The target is a Crp-like helix-turn-helix protein from Nocardiopsis, possibly just one domain of it. Its site combines helices and loops from an early stretch of the chain and a later one. The binder is a nanobody, with binding loops CDR1, CDR2 and CDR3.

Target sequence: MTVITVEEYSFFQAQELALVLPLFRLSATEYDVWNTLLGHMAHGGRVPLSRADLAQRLNIKPEVVSRATGRLRELGLIWRLNRSLWQINPQIAFKGTAAEWTEAINTTPDDVPEIPLPDYKVRPPRRTITARHRHLEPVD

Starting nanobody: EVQLVESGGGLVQAGGSLRLSCAASGSISRGGGVGWYRQAPGKQRVVVASILGFGMTNYSNSVKGRFTISRDNAKNTVYLQMNSLKPEDTAVYYCWLFQGKNREYWGQGTQVTVSS

Folding the sequences together gives this model.
């Protein structure tokens, strides 16, 4: 079984987002919801799951799902198309052609927030323990 | 307001390599799309490779494993490394930039000719 559904676009989480996603300090539950949505993503980046479906699959209360999806929406990672359908932000992940991707971007609702990306560049190599503390002061 | 300038095309023998560059003027969005399309004589322009959003790379089946697209955001430059070139790769190669809200830009094209 191919996990990737669209031939010319394999499902992958965007590499740059994977580097910065931990900086958002998502909770374990928020990560579980995020990964559940990604795992159920269909063509066009659409996820046909209700909040009740998420609650049942994750064995958590609906209020917890509401808070978790709310956090993901505040970050601009997802938005709701209707009661049983989510859109994953096509900048992050997508299944489809380049033309379909451009259309998905062009039809992004005006109220979707921009993903708050830190001004983050290539992470420097880890230093040795001695070099890592070229200062004793990063002990805040 | 964005202008695209391609370079790196030319004539090469089958099995050879070329590296195409596309320099963009002005500010470009990190969340947009960049790519390379090509058009052979008498045919439609088709996608060769693209980087969409925050790093989703795609390649047409005919170039997978031989071509590599990359982006240097600091230089506003997109590259296409083309290895193991075949006569079927002969085409005009166009740089493509998409910045959302119907902001789509094309370069003027650079000719790549692969001889037997």
């Amino acid at each position: 079984m191919t996990v990737i559904t669209v031939e010319e676009y394999s499902f992958f989480q965007a590499q740059e987002l994977a580097l910065v996603l931990p900086l958002f300090r998502l909770s374990a539950t928020e990560y579980d919801v995020w990964n559940t949505l990604l795992g159920h993503m269909a063509h066009g980046g659409r996820v046909p799951l209700s909040r009740a479906d998420l609650a049942q699959r994750l064995n958590i209360k609906p209020e917890v799902v509401s808070r978790a999806t709310g956090r993901l929406r505040e970050l601009g990672l997802i938005w709701r198309l209707n009661r049983s359908l989510w859109q994953i932000n096509p900048q992050i992940a997508f299944k489809g052609t380049a033309a379909e991707w451009t259309e998905a971007i062009n039809t992004t609702p005006d109220d979707v927030p921009e993903i708050p990306l830190p001004d983050y560049k290539v992470r420097p190599p880890r230093r040795t323990i001695t070099a890592r503390h070229r200062h004793l002061e990063p002990v805040d | 307001e964005v202008q695209l300038v391609e370079s790196g095309g030319g004539l090469v023998q089958a099995g050879g390599s070329l590296r195409l560059s596309c320099a963009a003027s002005g500010s470009i969005s990190r969340g947009g799309g960049v790519g390379w399309y090509r058009q052979a004589p008498g045919k439609q322009r088709v996608v060769v490779a693209s980087i969409l959003g925050f790093g989703m790379t795609n390649y047409s089946n005919s170039v997978k494993g031989r071509f590599t697209i990359s982006r240097d955001n600091a230089k506003n430059t997109v590259y296409l490394q083309m290895n193991s070139l075949k006569p079927e790769d002969t085409a005009v190669y166009y740089c493509w930039l998409f910045q959302g809200k119907n902001r789509e830009y094309w370069g003027q094209g650079t000719q790549v000719t692969v001889s037997s």

Structures and gains or losses in binding are all predictions, not measurements. Numbering runs sequentially along each chain rather than by an antibody scheme, and every change is in the nanobody.

## Positions 33 and 58

Problem: What do G33→A in CDR1 and N58→W in CDR2 do to the starting design?

Solution: Computed binding falls sharply. G33 only grazes target W101, and N58 target S10. The variant has no reliable placement, so contacts cannot explain the loss.

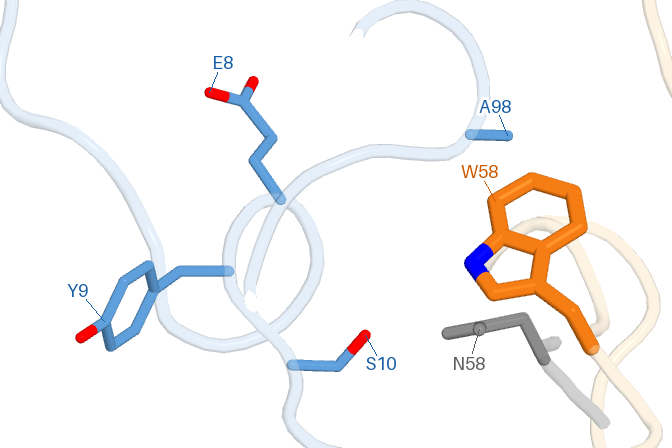
N58→W near target Y9 and S10, with old side chains gray, new ones orange and target residues blue. These views use one predicted model apiece and draw its polar contacts as dashes; the discussion ignores those that don't recur across predictions.

## Positions 32, 55 and 58

Problem: How does the start take G32→S, G55→F and N58→L?

Solution: The modelled interface deteriorates badly. F55 packs against target Q13, E16, L17 and I92, but the nanobody shifts and its F54 loses a backbone hydrogen bond to target E16. Added packing may not repay that disturbance.

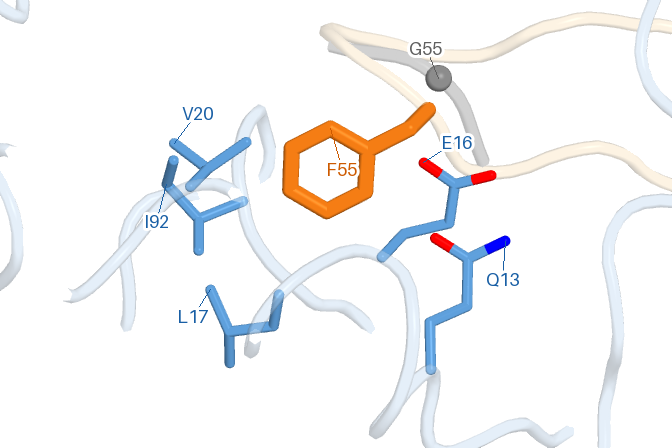
G55→F beside target Q13, E16, L17 and I92, with the old binder overlaid.

## Positions 31, 52 and 58

Problem: What about G31→N, L52→S and N58→L?

Solution: Computed binding goes down. N31 hydrogen-bonds to target E114, S52 to the target Q91 backbone, and L58 meets target F94, A98 and W101. However, the nanobody moves, possibly at a cost: F54 loses both backbone bonds and F98 leaves target W101.

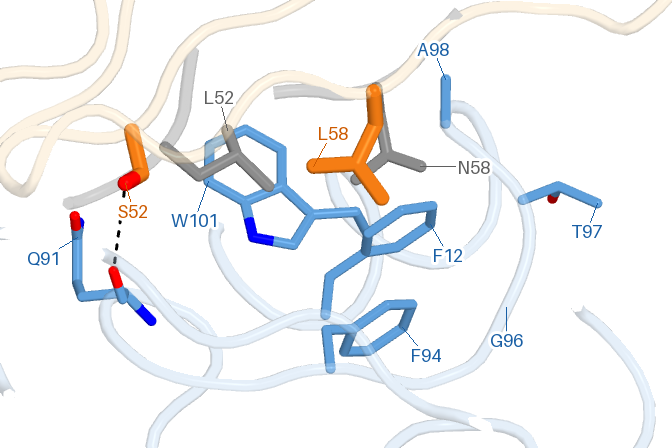
N58→L and L52→S near target Q91, F94 and W101, with the old binder overlaid.

## Positions 33, 53 and 98

Problem: Does the start benefit from G33→L, G53→F and, in CDR3, F98→L?

Solution: No, the modelled interface deteriorates severely, with no dependable pose. Both glycines lie near target W101, where bulky replacements might not fit.

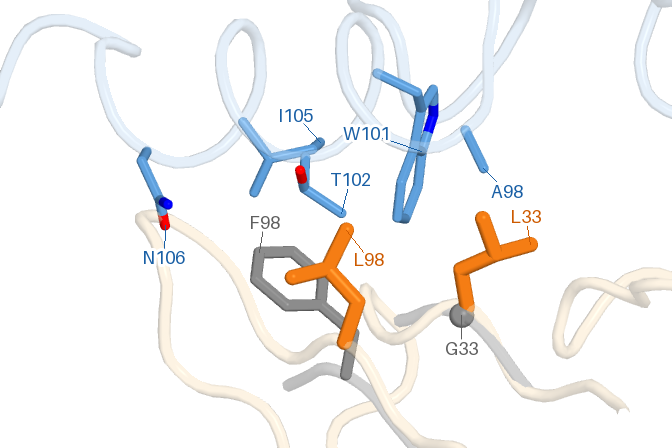
F98→L and G33→L near target W101, I105 and N106, overlaid on the earlier pose.

## Positions 32, 52 and 58

Problem: What follows from G32→I, L52→N and N58→Y?

Solution: Computed binding drops steeply. The nanobody gives up the leucine lying against target A98 and W101, but its placement is too uncertain to identify a cause.

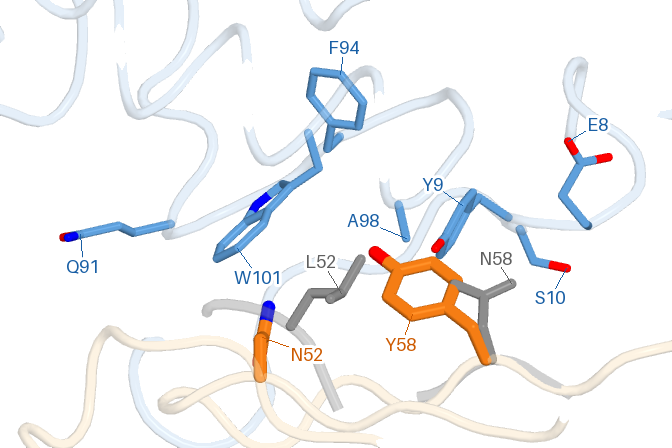
N58→Y and L52→N near target S10, A98 and W101, overlaid on the earlier pose.

## Positions 52, 55 and 98

Problem: How do L52→S, G55→F and F98→S fare together?

Solution: The modelled interface improves, making this variant the running best. Two greasy side chains become small hydrogen bonders: S52 binds the target Q91 backbone and S98 binds target N106, while F55 barely participates. The nanobody resettles, bringing framework Y37 to target T102 and V47 to target A98. Shedding bulk plausibly permits this seating, although F54 loses its backbone bonds.

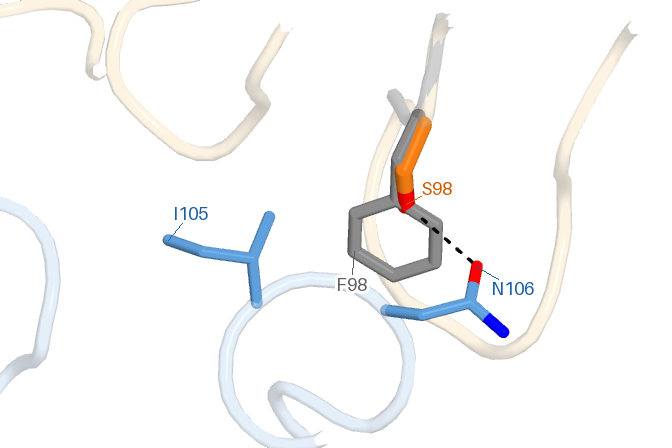
F98→S beside target I105 and N106, with the old binder overlaid.

## Positions 30 and 54

Problem: On this new running best, what do R30→I and F54→S do?

Solution: Computed binding goes far down. I30 keeps contact with target L117 but loses the arginine's hydrogen bonds. S54 largely vacates the patch that phenylalanine covers, including target I92, I115 and L117. Either loss could matter.

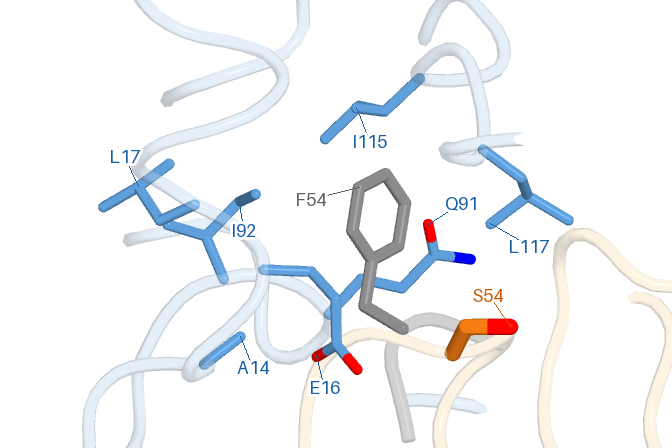
F54→S among target E16, I92, I115 and L117.

## Positions 50, 54 and 100

Problem: What happens with S50→K, F54→W and G100→D?

Solution: The modelled interface deteriorates greatly, and no credible pose emerges. All three side chains grow, so crowding is conceivable, including where S50 rests against target W101.

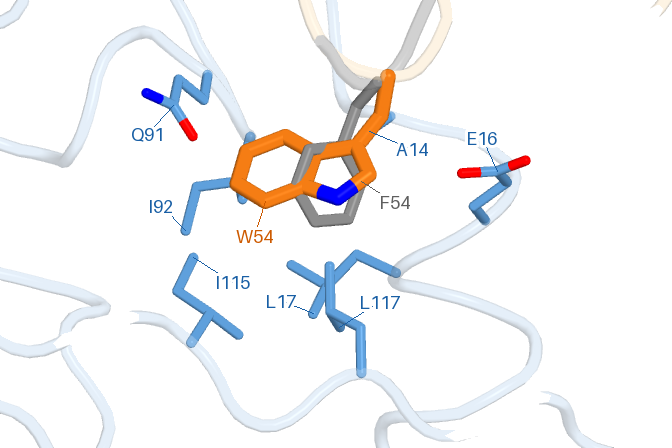
F54→W among target E16, I92, I115 and L117.

## Positions 29, 32 and 52

Problem: How about S29→G, G32→P and S52→I?

Solution: Computed binding declines. P32 and I52 pack against target I105, but nanobody positions 31, 32, 52 and 53 all lose hydrogen bonds to target Q91. Nonpolar contact seems a poor substitute for that network.

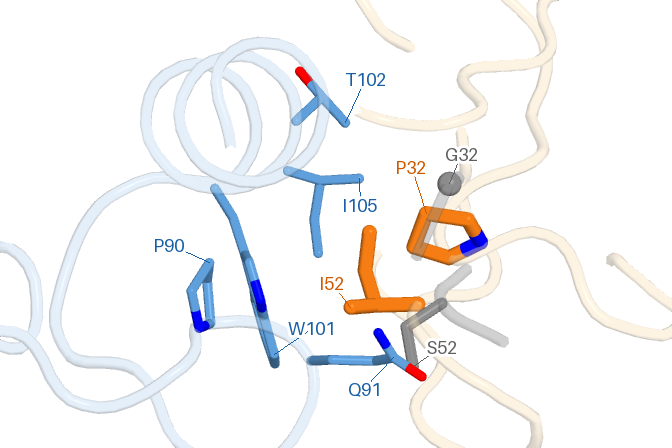
S52→I and G32→P near target Q91, W101 and I105.

## Positions 54 and 101

Problem: What is the effect of F54→V and K101→R?

Solution: The modelled interface deteriorates. R101 adds a salt bridge to target D110, but V54 no longer reaches target E16, I92 or I115. The lost aromatic coverage probably outweighs the gains.

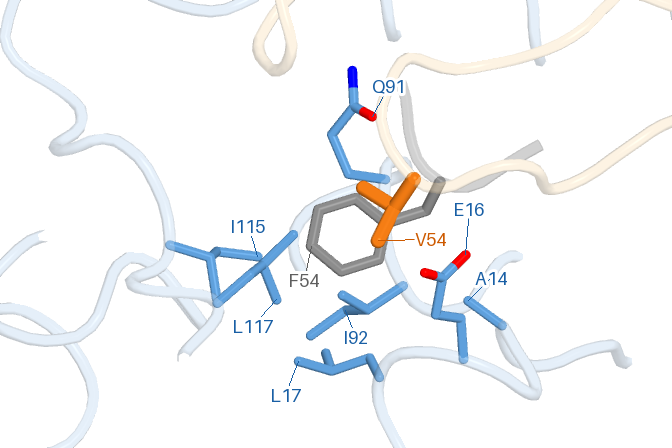
F54→V among target Q91, I92, I115 and L117.

## Positions 29, 58 and 98

Problem: Where do S29→G, N58→D and S98→G lead?

Solution: Computed binding goes down. D58 hydrogen-bonds to the target A98 backbone but puts a charge beside nonpolar surface. G98 cannot keep serine's bond to target N106, and nanobody G32 loses its bond to target Q91. Each may contribute.

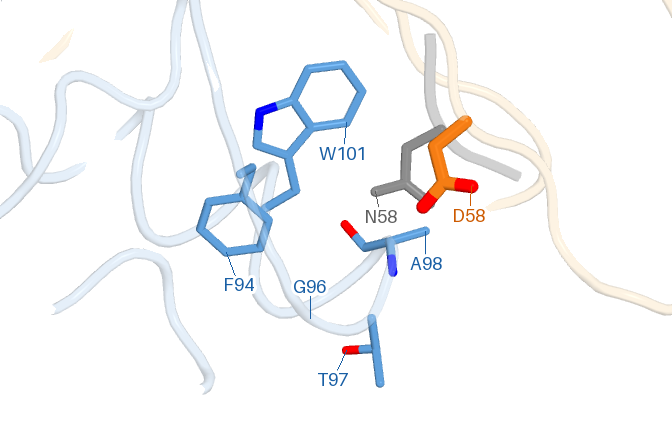
N58→D near target F94, A98 and W101.

## Positions 32 and 58

Problem: What do G32→S and N58→L do to the running best?

Solution: Computed binding goes up, and both changes carry forward. Position 32 loses its backbone bond to target Q91, while L58 extends the contact with target A98 to F12 and W101. Leucine's fit to this hydrophobic patch is the likelier explanation. Both changes appeared in a losing variant earlier, so context evidently matters.

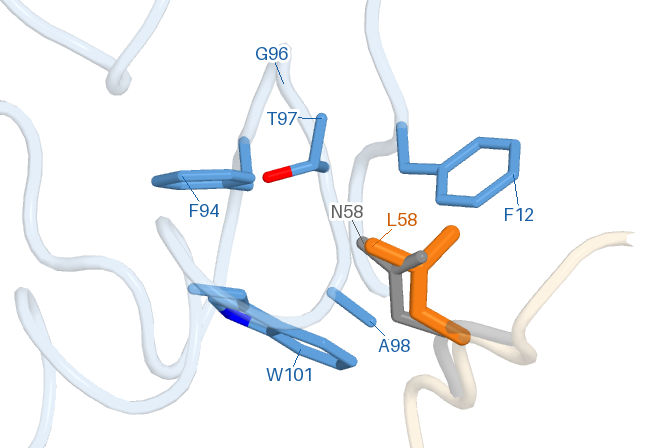
N58→L among target F12, F94, A98 and W101.

## Positions 30, 33 and 50

Problem: What comes of R30→S, G33→L and S50→R?

Solution: The modelled interface deteriorates markedly. S30 lacks the salt bridge that arginine now makes with target E16. L33 and R50 press against target W101 and T102, while framework Y37 and V47 lose contacts. The larger side chains may wedge the framework away.

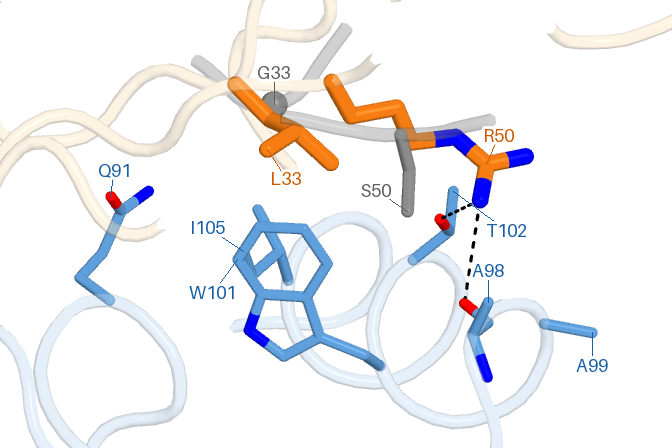
S50→R and G33→L beside target A98, W101 and T102.

## Positions 31, 32 and 50

Problem: How does the running best respond to G31→N, S32→D and S50→G?

Solution: The modelled interface improves, and this variant takes over. N31 keeps its backbone bond to target Q91 and adds a side-chain bond to target E114. D32 restores another backbone bond to Q91, while G50 eases away from target W101. The richer polar network may explain the gain, though no change is isolated.

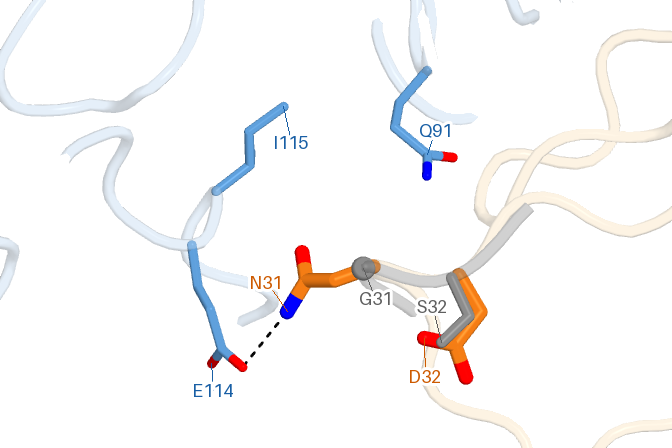
G31→N and S32→D near target Q91, E114 and I115.

## Positions 50, 52 and 98

Problem: What if G50→S, S52→L and S98→F restore three starting residues?

Solution: Computed binding plunges. L52 and F98 pack against target W101 again, replacing the serines' hydrogen bonds. The nanobody shifts, separating R30 from target E16 and N31 from target E114. Bulk here appears incompatible with the seating CDR1 relies on.

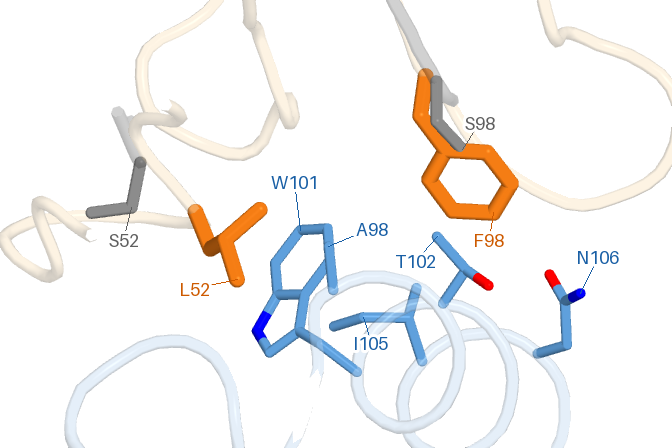
S98→F and S52→L near target W101, I105 and N106, with the old binder overlaid.

## Positions 52, 103 and 104

Problem: What results from S52→L with R103→K and E104→D?

Solution: The modelled interface deteriorates sharply, leaving no trustworthy pose. The two CDR3 changes near target N106 preserve charge, so suspicion falls on losing serine's bond to the target Q91 backbone, though this is unproven.

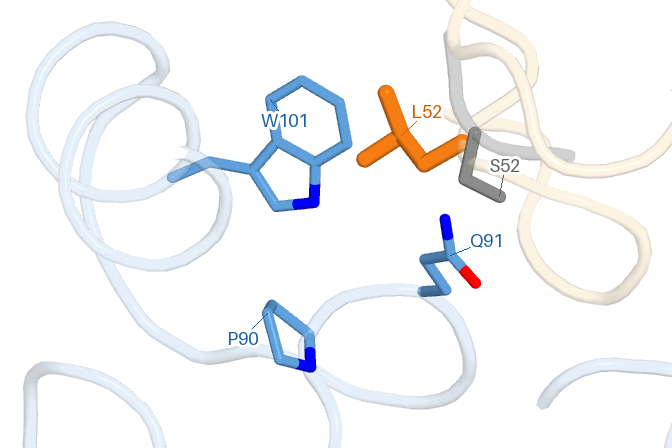
S52→L near target P90, Q91 and W101.

## What the target wants

The best design overall carries G31→N, G32→D, S50→G, L52→S, G55→F, N58→L and F98→S. Its computed binding is far above the start's, and its interface is confidently predicted.

Final nanobody: EVQLVESGGGLVQAGGSLRLSCAASGSISRNDGVGWYRQAPGKQRVVVAGISGFFMTLYSNSVKGRFTISRDNAKNTVYLQMNSLKPEDTAVYYCWLSQGKNREYWGQGTQVTVSS

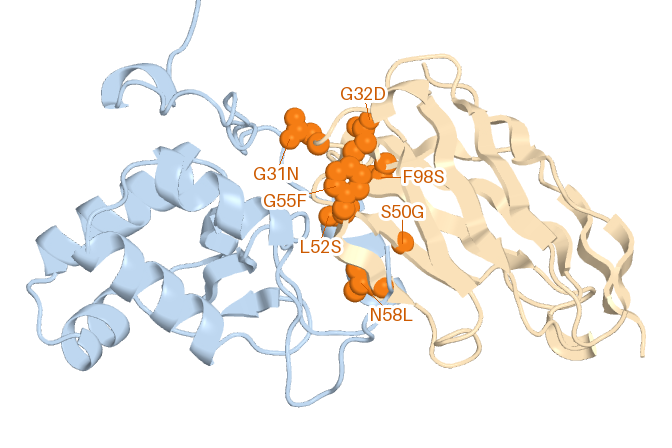
The final complex, with the target pale blue, the nanobody pale orange and changed side chains as orange spheres.

The predictions favor a hydrogen-bond network around target Q91, supplied by the nanobody's S52 side chain and its backbone at 31, 32 and 53. Nearby, they favor R30 pairing with target E16 and N31 with target E114. In CDR3, small polar S98 suits target N106, supported by backbone bonds from nanobody K101 and N102.

Hydrophobic bulk is favored selectively: F54 against target I92, I115 and L117, and L58 against target F94, A98 and W101. Framework Y37 and V47 complete the contact at target T102, A98 and A99.

The predictions discourage replacing R30 or F54, enlarging G33, placing long charged residues at 50, and returning to greasy side chains at 52 and 98. Because changes come in groups, these preferences are inferences, but they suggest that leaving room around target W101 matters more than covering it.